A binder for this site on a bacterial antibiotic biosynthesis monooxygenase has a mixed surface to satisfy. Aromatic and aliphatic side chains lie among acids, bases and exposed backbone, so covering the greasy parts also means finding partners for their polar neighbours.

Target sequence: MSPWSTRDEPLLLHNTMRIAEGHLEEYKRAVTQAVQFVEQHGPQLMVQVFIDEDQLLAHSFQLYPDTAAMLRHWELSDPYIREVMRHCTVERLEMYGEPDGAMTGIQAPASSDDGFRVNVPRHIGFLRTPGGWATTSGSSDREGTADPDQRH

Starting minibinder, 78 residues long: SLIEDENLLKEKDFQRRIVMIILKRLRRKLRNGEKLTPKEEEILGLGRRPRAVIIEYLREFYAKYGGDFEAATADDRE

This is the structural model for those sequences.
Amino acid sequence: MSPWSTRDEPLLLHNTMRIAEGHLEEYKRAVTQAVQFVEQHGPQLMVQVFIDEDQLLAHSFQLYPDTAAMLRHWELSDPYIREVMRHCTVERLEMYGEPDGAMTGIQAPASSDDGFRVNVPRHIGFLRTPGGWATTSGSSDREGTADPDQRH
Amino acid sequence: SLIEDENLLKEKDFQRRIVMIILKRLRRKLRNGEKLTPKEEEILGLGRRPRAVIIEYLREFYAKYGGDFEAATADDRE
Repeated sequence: MSPWSTRDEPLLLHNTMRIAEGHLEEYKRAVTQAVQFVEQHGPQLMVQVFIDEDQLLAHSFQLYPDTAAMLRHWELSDPYIREVMRHCTVERLEMYGEPDGAMTGIQAPASSDDGFRVNVPRHIGFLRTPGGWATTSGSSDREGTADPDQRH
Repeated sequence: SLIEDENLLKEKDFQRRIVMIILKRLRRKLRNGEKLTPKEEEILGLGRRPRAVIIEYLREFYAKYGGDFEAATADDRE
């Protein structure tokens, strides 16, 4: 099953988190547990967390196939989100894409004071799905040349 | 601690603002006589649950630290 529908509006959230002084290791543990939980149980197509340890600044990028997935994540993952937030504050939240493709013209505050930006319209994009794309593009069955050692 | 609770409040407020944008849009479509797609009906139902969780957190925060819960959530009630 494709990870998303071509008619849905995918949402990309970029969360910039300021890690509390002295909390770097606790933040790492909390965010690792949250990401591991959503890898097994969450609806995201992608989650990446990057930590600039010198600046105590973390960037989370989360791709949702649609609005429903994002809402399910916030309900499902609330305990993990609460634990992460013990060690950081959200400095910025940016949502790229429009929930359900219909929210053009909603005036989100563009203020740098609170770091909230939403409804940035998608111009173009794709997500490559490795299983369906890799086997389909070859179209040939490589049974005679298959090598079990190729998984590295 | 107050600092940790304020961190969570900020995250919850961002979530609330997004949920309210979604819910207000869907409610506007219904007021205008437009039909919701099955996906939009699902979102309307799903949006109520995260909103309820967020509102309960705000209630607990203001009960613990003081402040005007009713003023902070006035937009959510209308």

All structures and effects on binding here were computed from a model of the interface, not measured. Each design was made by mutating the running best, and mutations always refer to the binder.

## Design 1: Arg51→Tyr

Arg51, in the binder's second helix, had no steady contact with the target. Replacing it with tyrosine was predicted to improve binding, and the mutation was carried forward. The tyrosine found no lasting partner either, so the contacts do not explain the gain.

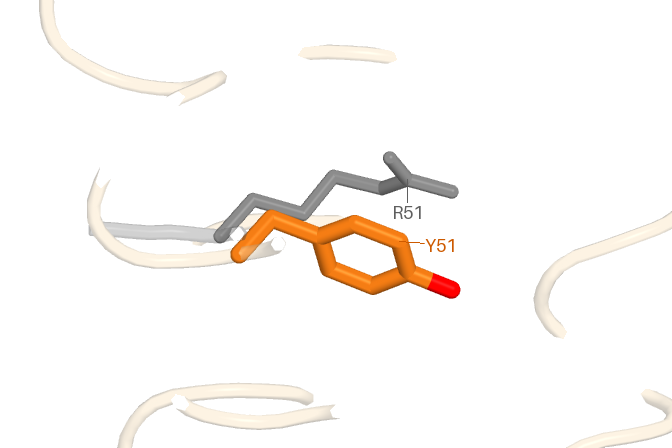
Arg51→Tyr, with the old side chain gray and the new one orange; target residues, blue in other close-ups, are too distant to appear. The close-ups each come from a single predicted structure, whose polar contacts are dashed; some don't hold up in repeat predictions, and the text doesn't count them.

## Design 2: Asn7→Arg

In the first helix, Asn7 hydrogen-bonded to the backbone of target Met85 and Cys88 and rested against Thr89. With arginine, predicted binding was far weaker, and the binder could not be placed reliably. A long side chain probably cannot reproduce the short amide's fit to the backbone.

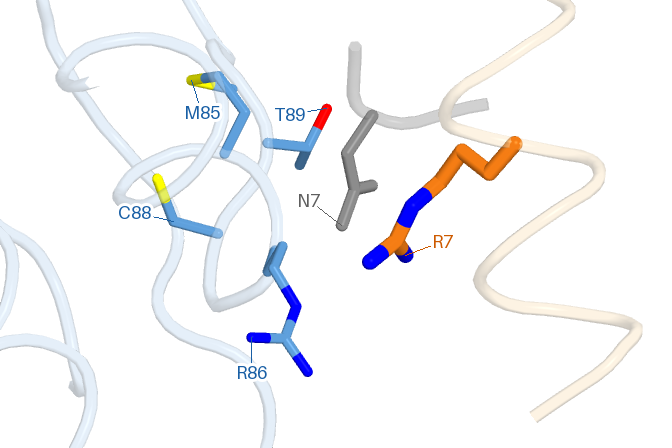
Asn7→Arg laid onto the earlier pose, beside target Met85, Arg86, Cys88 and Thr89.

## Design 3: Lys12→Tyr

Lys12 formed a salt bridge with target Asp78. Tyrosine was predicted to impair binding severely, leaving no trustworthy complex. Losing the charge pair may have been more than this version of the binder could absorb.

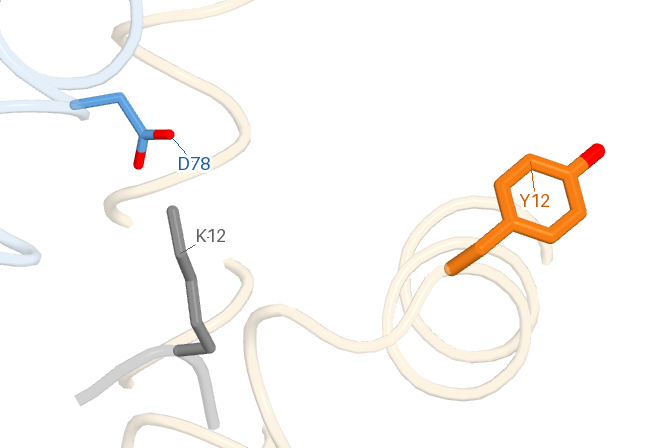
Lys12→Tyr overlaid on the earlier pose, next to target Asp78.

## Design 4: Leu8→Glu

Leu8 lay against target Arg82 and Met85. The glutamate variant was a much poorer predicted binder, with no settled position. Although an acid could pair with the arginine, this spot likely needs nonpolar contact with the methionine and the arginine's hydrocarbon stem.

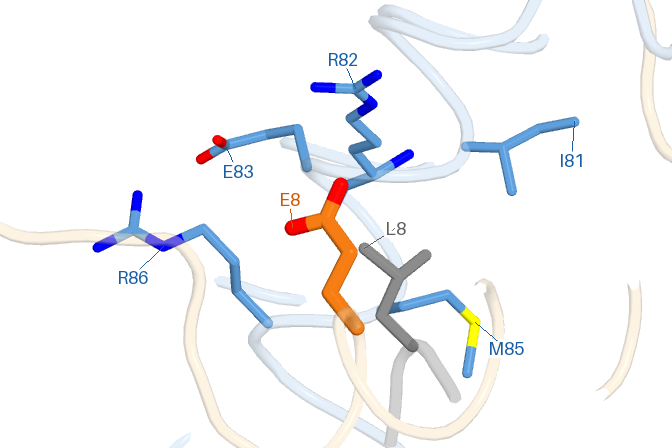
Leu8→Glu on the earlier pose, near target Ile81, Arg82, Met85 and Arg86.

## Design 5: Tyr57→Lys

Tyr57, in the second helix, only grazed target Arg82. Lysine was predicted to diminish binding sharply. It put a positive charge near that arginine, and the binder shifted, separating its Leu8 from target Met85 and its Glu11 from target Ile81. Repulsion is a plausible cause.

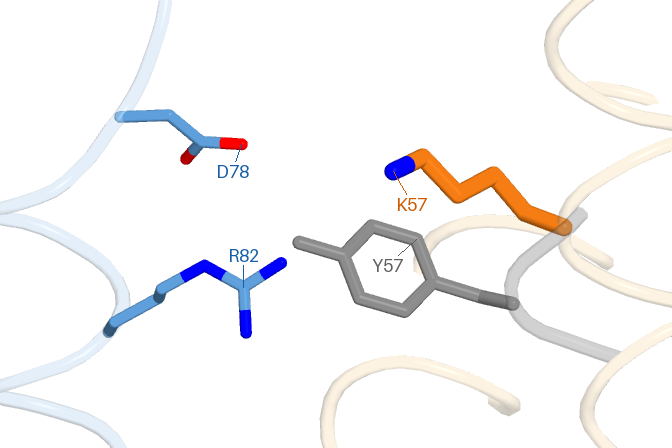
Tyr57→Lys with target Asp78 and Arg82.

## Design 6: Lys39→His

Lys39, also in the second helix, made a salt bridge with target Asp66 and touched Asp100. Predicted binding was much weaker with histidine, which met target Arg7 instead, while binder Val19 lost touch with target Trp74. Shorter and mostly neutral, histidine was probably a poor partner for the acids.

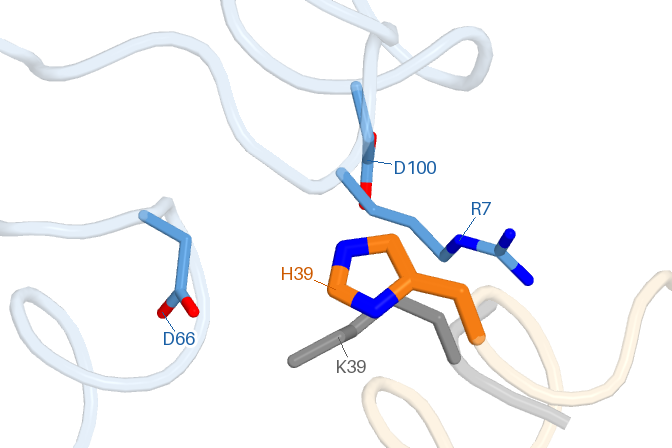
Lys39→His among target Arg7, Asp66 and Asp100.

## Design 7: Ile21→Asn + Lys39→Glu + Glu40→Trp

Ile21 sat against target Met103 and Ile106, Lys39 paired with target Asp66, and Glu40 brushed target Gly101. Together the mutations made a far poorer predicted binder whose placement was uncertain. Lost hydrophobic contact and an acid facing an acid are both suspects, but no mutation was isolated.

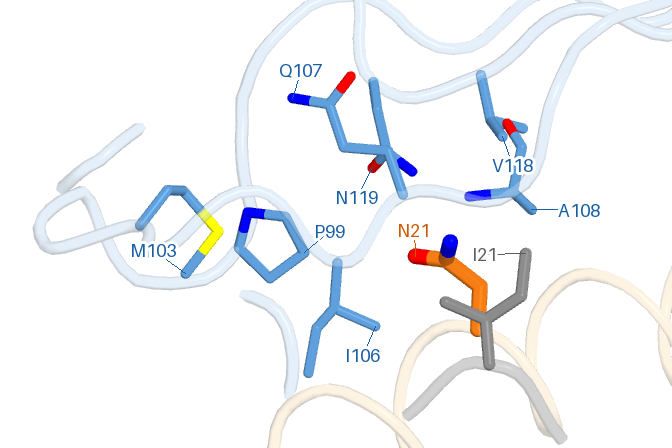
Ile21→Asn, with target residues including Pro99, Met103 and Ile106.

## Design 8: Gln15→Glu

Gln15 leaned on target Trp74 from the first helix. Glutamate was predicted to impair binding greatly, and no dependable pose emerged. The two side chains have nearly the same shape, which points to the cost of partly burying a charge beside the ring.

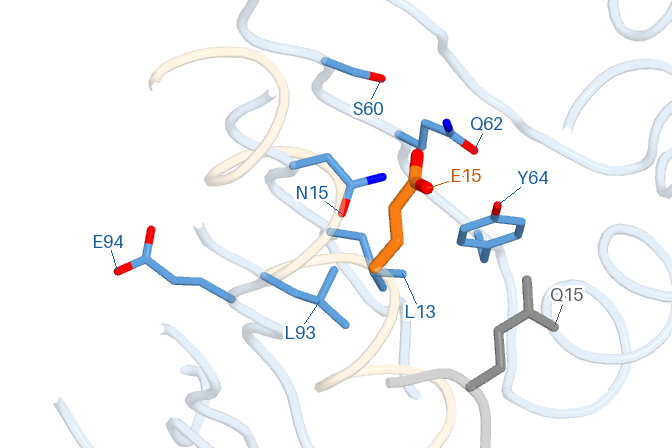
Gln15→Glu on the earlier pose, with target residues including Leu13, Gln62, Tyr64 and Leu93.

## Design 9: Ile43→Tyr

Ile43, in the second helix, touched target Thr67. Tyrosine made predicted binding far weaker and left the docking unresolved. The ring may simply be too large for the space.

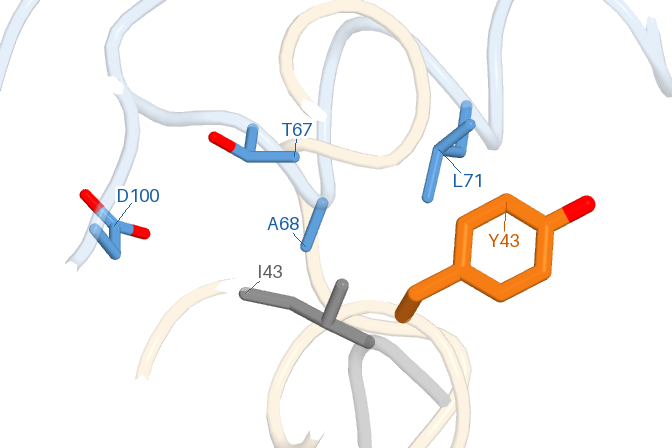
Ile43→Tyr superimposed on the earlier pose, near target Thr67, Ala68, Leu71 and Asp100.

## Design 10: Phe14→Val

Phe14 covered Val90, Leu93 and Phe116, a hydrophobic patch on the target's strands. Valine was predicted to diminish binding heavily, with no convincing complex. It is also nonpolar, but presumably too short to span the patch.

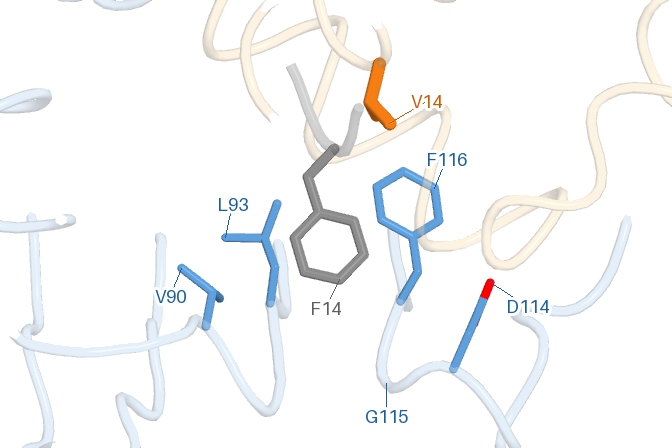
Phe14→Val on the earlier pose, facing target Val90, Leu93 and Phe116.

## Design 11: Arg17→Asp

Arg17 formed a salt bridge with target Asp114 and lay against Phe116. The aspartate variant was a much poorer predicted binder. The new residue had no steady partner, and the binder shifted, costing its Asn7 the hydrogen bond to target Met85. Reversing the charge likely turned attraction into repulsion.

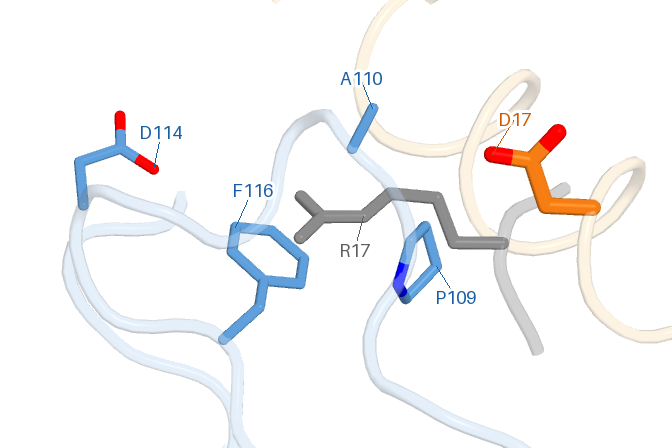
Arg17→Asp with target Pro109, Ala110, Asp114 and Phe116.

## Design 12: Gln15→Trp + Arg17→Met + Ile18→Lys

Gln15 touched target Trp74, Arg17 paired with target Asp114, and Ile18 nestled among target Met70, Trp74, Phe116 and Val118. Predicted binding was far weaker, and the model found no reliable arrangement. Added bulk, a lost salt bridge and a charge in a greasy pocket could each have contributed.

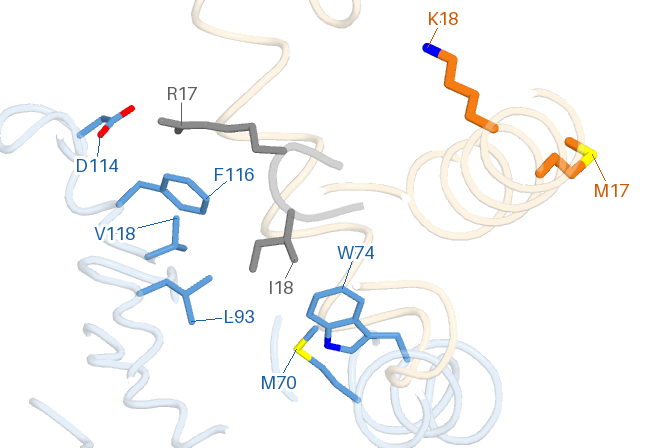
Arg17→Met + Ile18→Lys on the earlier pose, near target Met70, Trp74, Asp114, Phe116 and Val118.

## Design 13: Lys12→Tyr + Ile43→Thr + Tyr57→Phe

Lys12 paired with target Asp78, Ile43 touched target Thr67, and Tyr57 skimmed target Arg82. The combination was predicted to boost binding and became the running best. Tyr12 hydrogen-bonded to both Asp78 and Arg82, Thr43 kept the Thr67 contact, and Phe57 had no steady partner. Elsewhere, binder Pro50 met target Trp74, while binder Arg25 let go of target Ala102.

Lys12→Tyr had fared very badly alone, so its effect apparently depended on the accompanying mutations. The contacts do not show why, and none of the three can take sole credit.

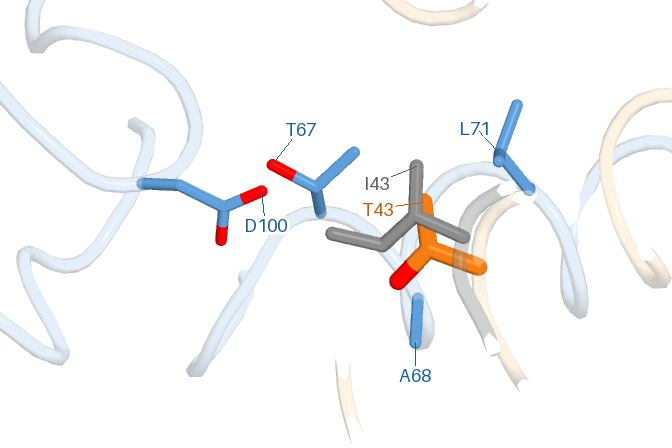
Ile43→Thr beside target Thr67, Ala68, Leu71 and Asp100.

## Design 14: Glu11→Ser + Lys39→Trp + Pro50→Leu

Glu11 lay across target Ile81, Met85 and Val90, Lys39 paired with target Asp66, and Pro50 touched target Trp74. This set was predicted to impair binding. Trp39 and Leu50 both reached more of the target, but the salt bridge was gone and Ser11 retained only Met85. The broader contact seemingly did not repay those losses.

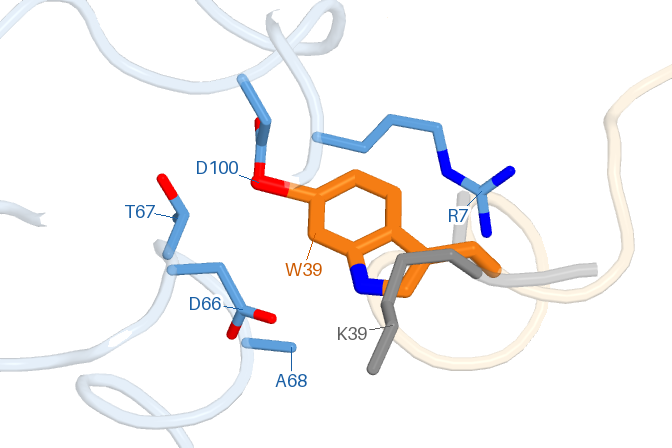
Lys39→Trp among target Arg7, Asp66, Thr67, Ala68 and Asp100.

## Design 15: Phe57→Tyr

Phe57 had no steady target contact. Restoring tyrosine left predicted binding about the same, and the running best kept phenylalanine. Tyr57 also lacked a partner, though binder Pro50 lost its contact with target Trp74. This suggests that position 57 contributed little to the gain in design 13.

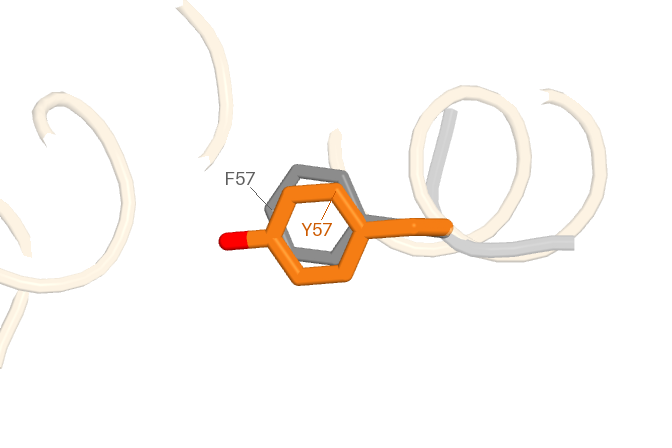
Phe57→Tyr, with no target residue near enough to draw.

## Design 16: Tyr12→Trp + Phe14→Tyr + Arg17→Gly

Tyr12 bonded to target Asp78 and Arg82, Phe14 covered the hydrophobic strand patch, and Arg17 paired with target Asp114. The result was a far poorer predicted binder without a credible pose. Possible causes include lost polar partners, a buried hydroxyl and glycine's tendency to loosen a helix.

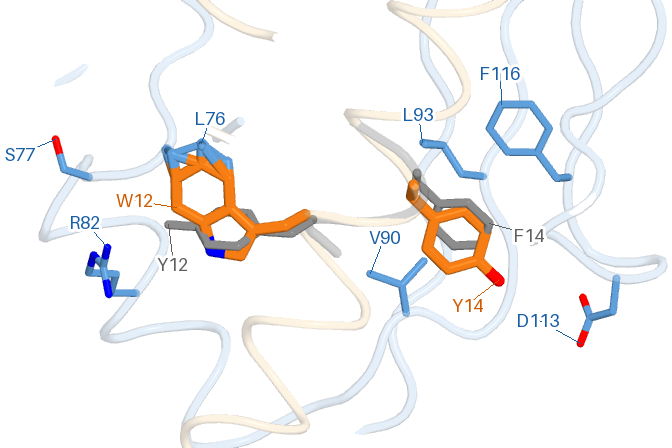
Tyr12→Trp + Phe14→Tyr, with target residues including Arg82, Val90, Leu93 and Phe116.

## Design 17: Arg17→Leu

Arg17 still engaged target Asp114 and Phe116. With leucine, predicted binding was weaker. Leu17 touched target Pro109 and Phe116 but could make no salt bridge. Keeping some nonpolar contact without introducing an acid may explain why the penalty was milder than with aspartate.

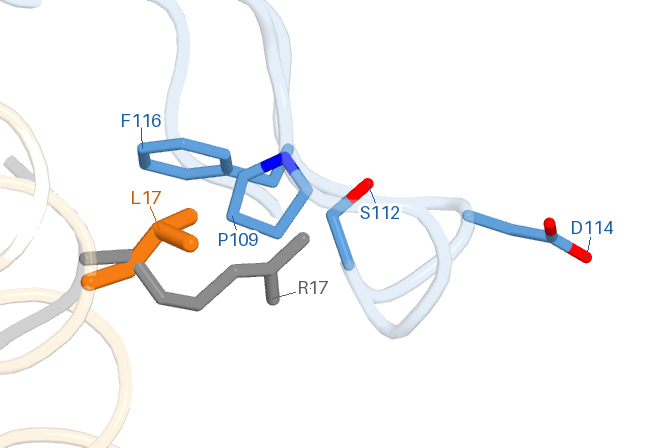
Arg17→Leu near target Pro109, Ser112, Asp114 and Phe116.

## Design 18: Lys10→Glu

Lys10, in the first helix, touched target Val90 and hydrogen-bonded to its backbone. Glutamate was predicted to diminish binding drastically, and the complex became uncertain. A carboxylate cannot donate a hydrogen bond, and nearby target Glu91 may have repelled it.

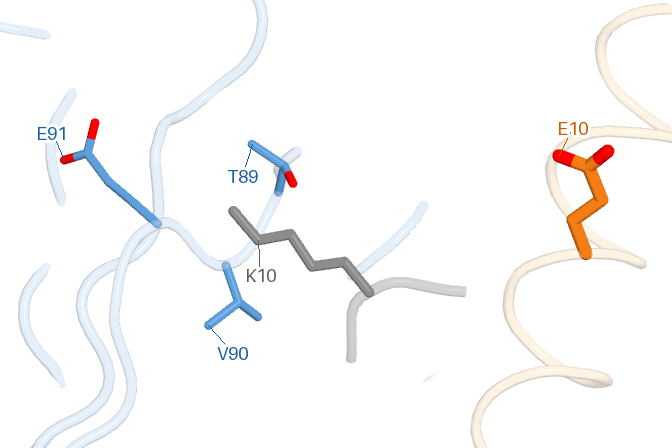
Lys10→Glu set onto the earlier pose, alongside target Thr89, Val90 and Glu91.

## Design 19: Pro50→Arg

Pro50, in the second helix, rested against target Trp74. Arginine was predicted to improve binding and was kept. It preserved that contact, hydrogen-bonded to the Trp74 backbone and formed a salt bridge with target Asp78. These gains probably outweighed binder Thr43 leaving target Thr67 and binder Lys39 approaching the like-charged target Arg72.

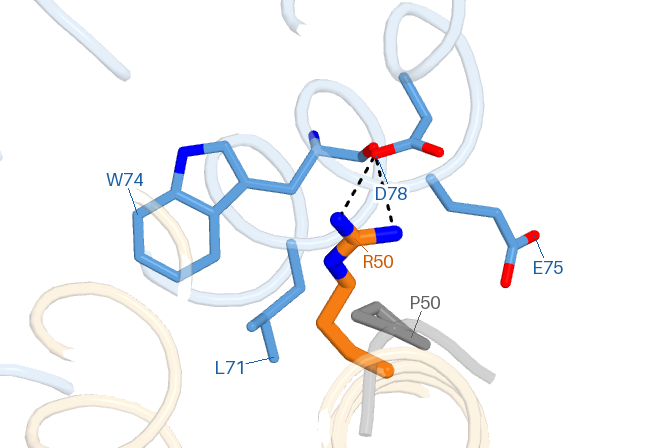
Pro50→Arg with target Leu71, Trp74, Glu75 and Asp78.

## What this target wants

Design 19 was the best overall and a far better predicted binder than the start, carrying Lys12→Tyr + Ile43→Thr + Pro50→Arg + Arg51→Tyr + Tyr57→Phe.

Final sequence: SLIEDENLLKEYDFQRRIVMIILKRLRRKLRNGEKLTPKEEETLGLGRRRYAVIIEFLREFYAKYGGDFEAATADDRE

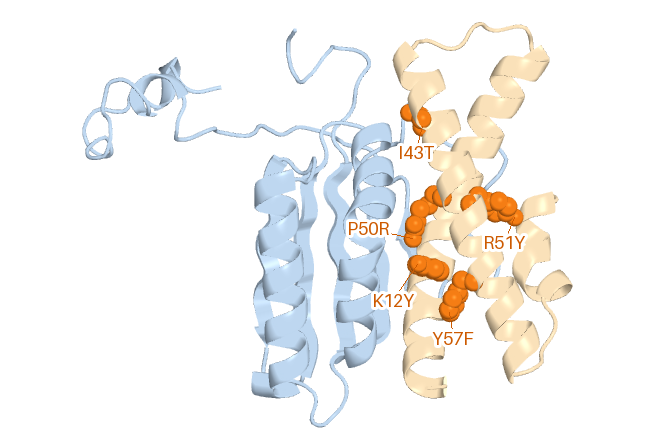
The final complex, with the target pale blue, the binder pale orange and the mutated side chains as orange spheres.

The predictions favor a first helix that carries most of the interface. At its centre, they favor a large nonpolar ring at binder position 14 over target Val90, Leu93 and Phe116, and an uncharged residue at 15 against target Trp74. Aliphatic Leu8, Ile18, Val19, Ile21 and Ile22 extend this face of the binder, although only Leu8 was mutated alone.

Around that core, the predictions favor matched polar groups: a short amide at binder position 7 and a hydrogen-bond donor at 10 for the target's backbone, and long basic side chains at 17, 39 and 50 for target Asp114, Asp66 and Asp78, respectively. Tyrosine at 12 can link target Asp78 and Arg82, but it was favored only in designs that also had threonine at 43.

The predictions argue against acids at binder positions 8, 10, 15 and 17, a small side chain at 14, a bulky ring at 43 and a positive charge at 57. They also disfavor trading the salt bridges at 17 and 39 for nonpolar contact.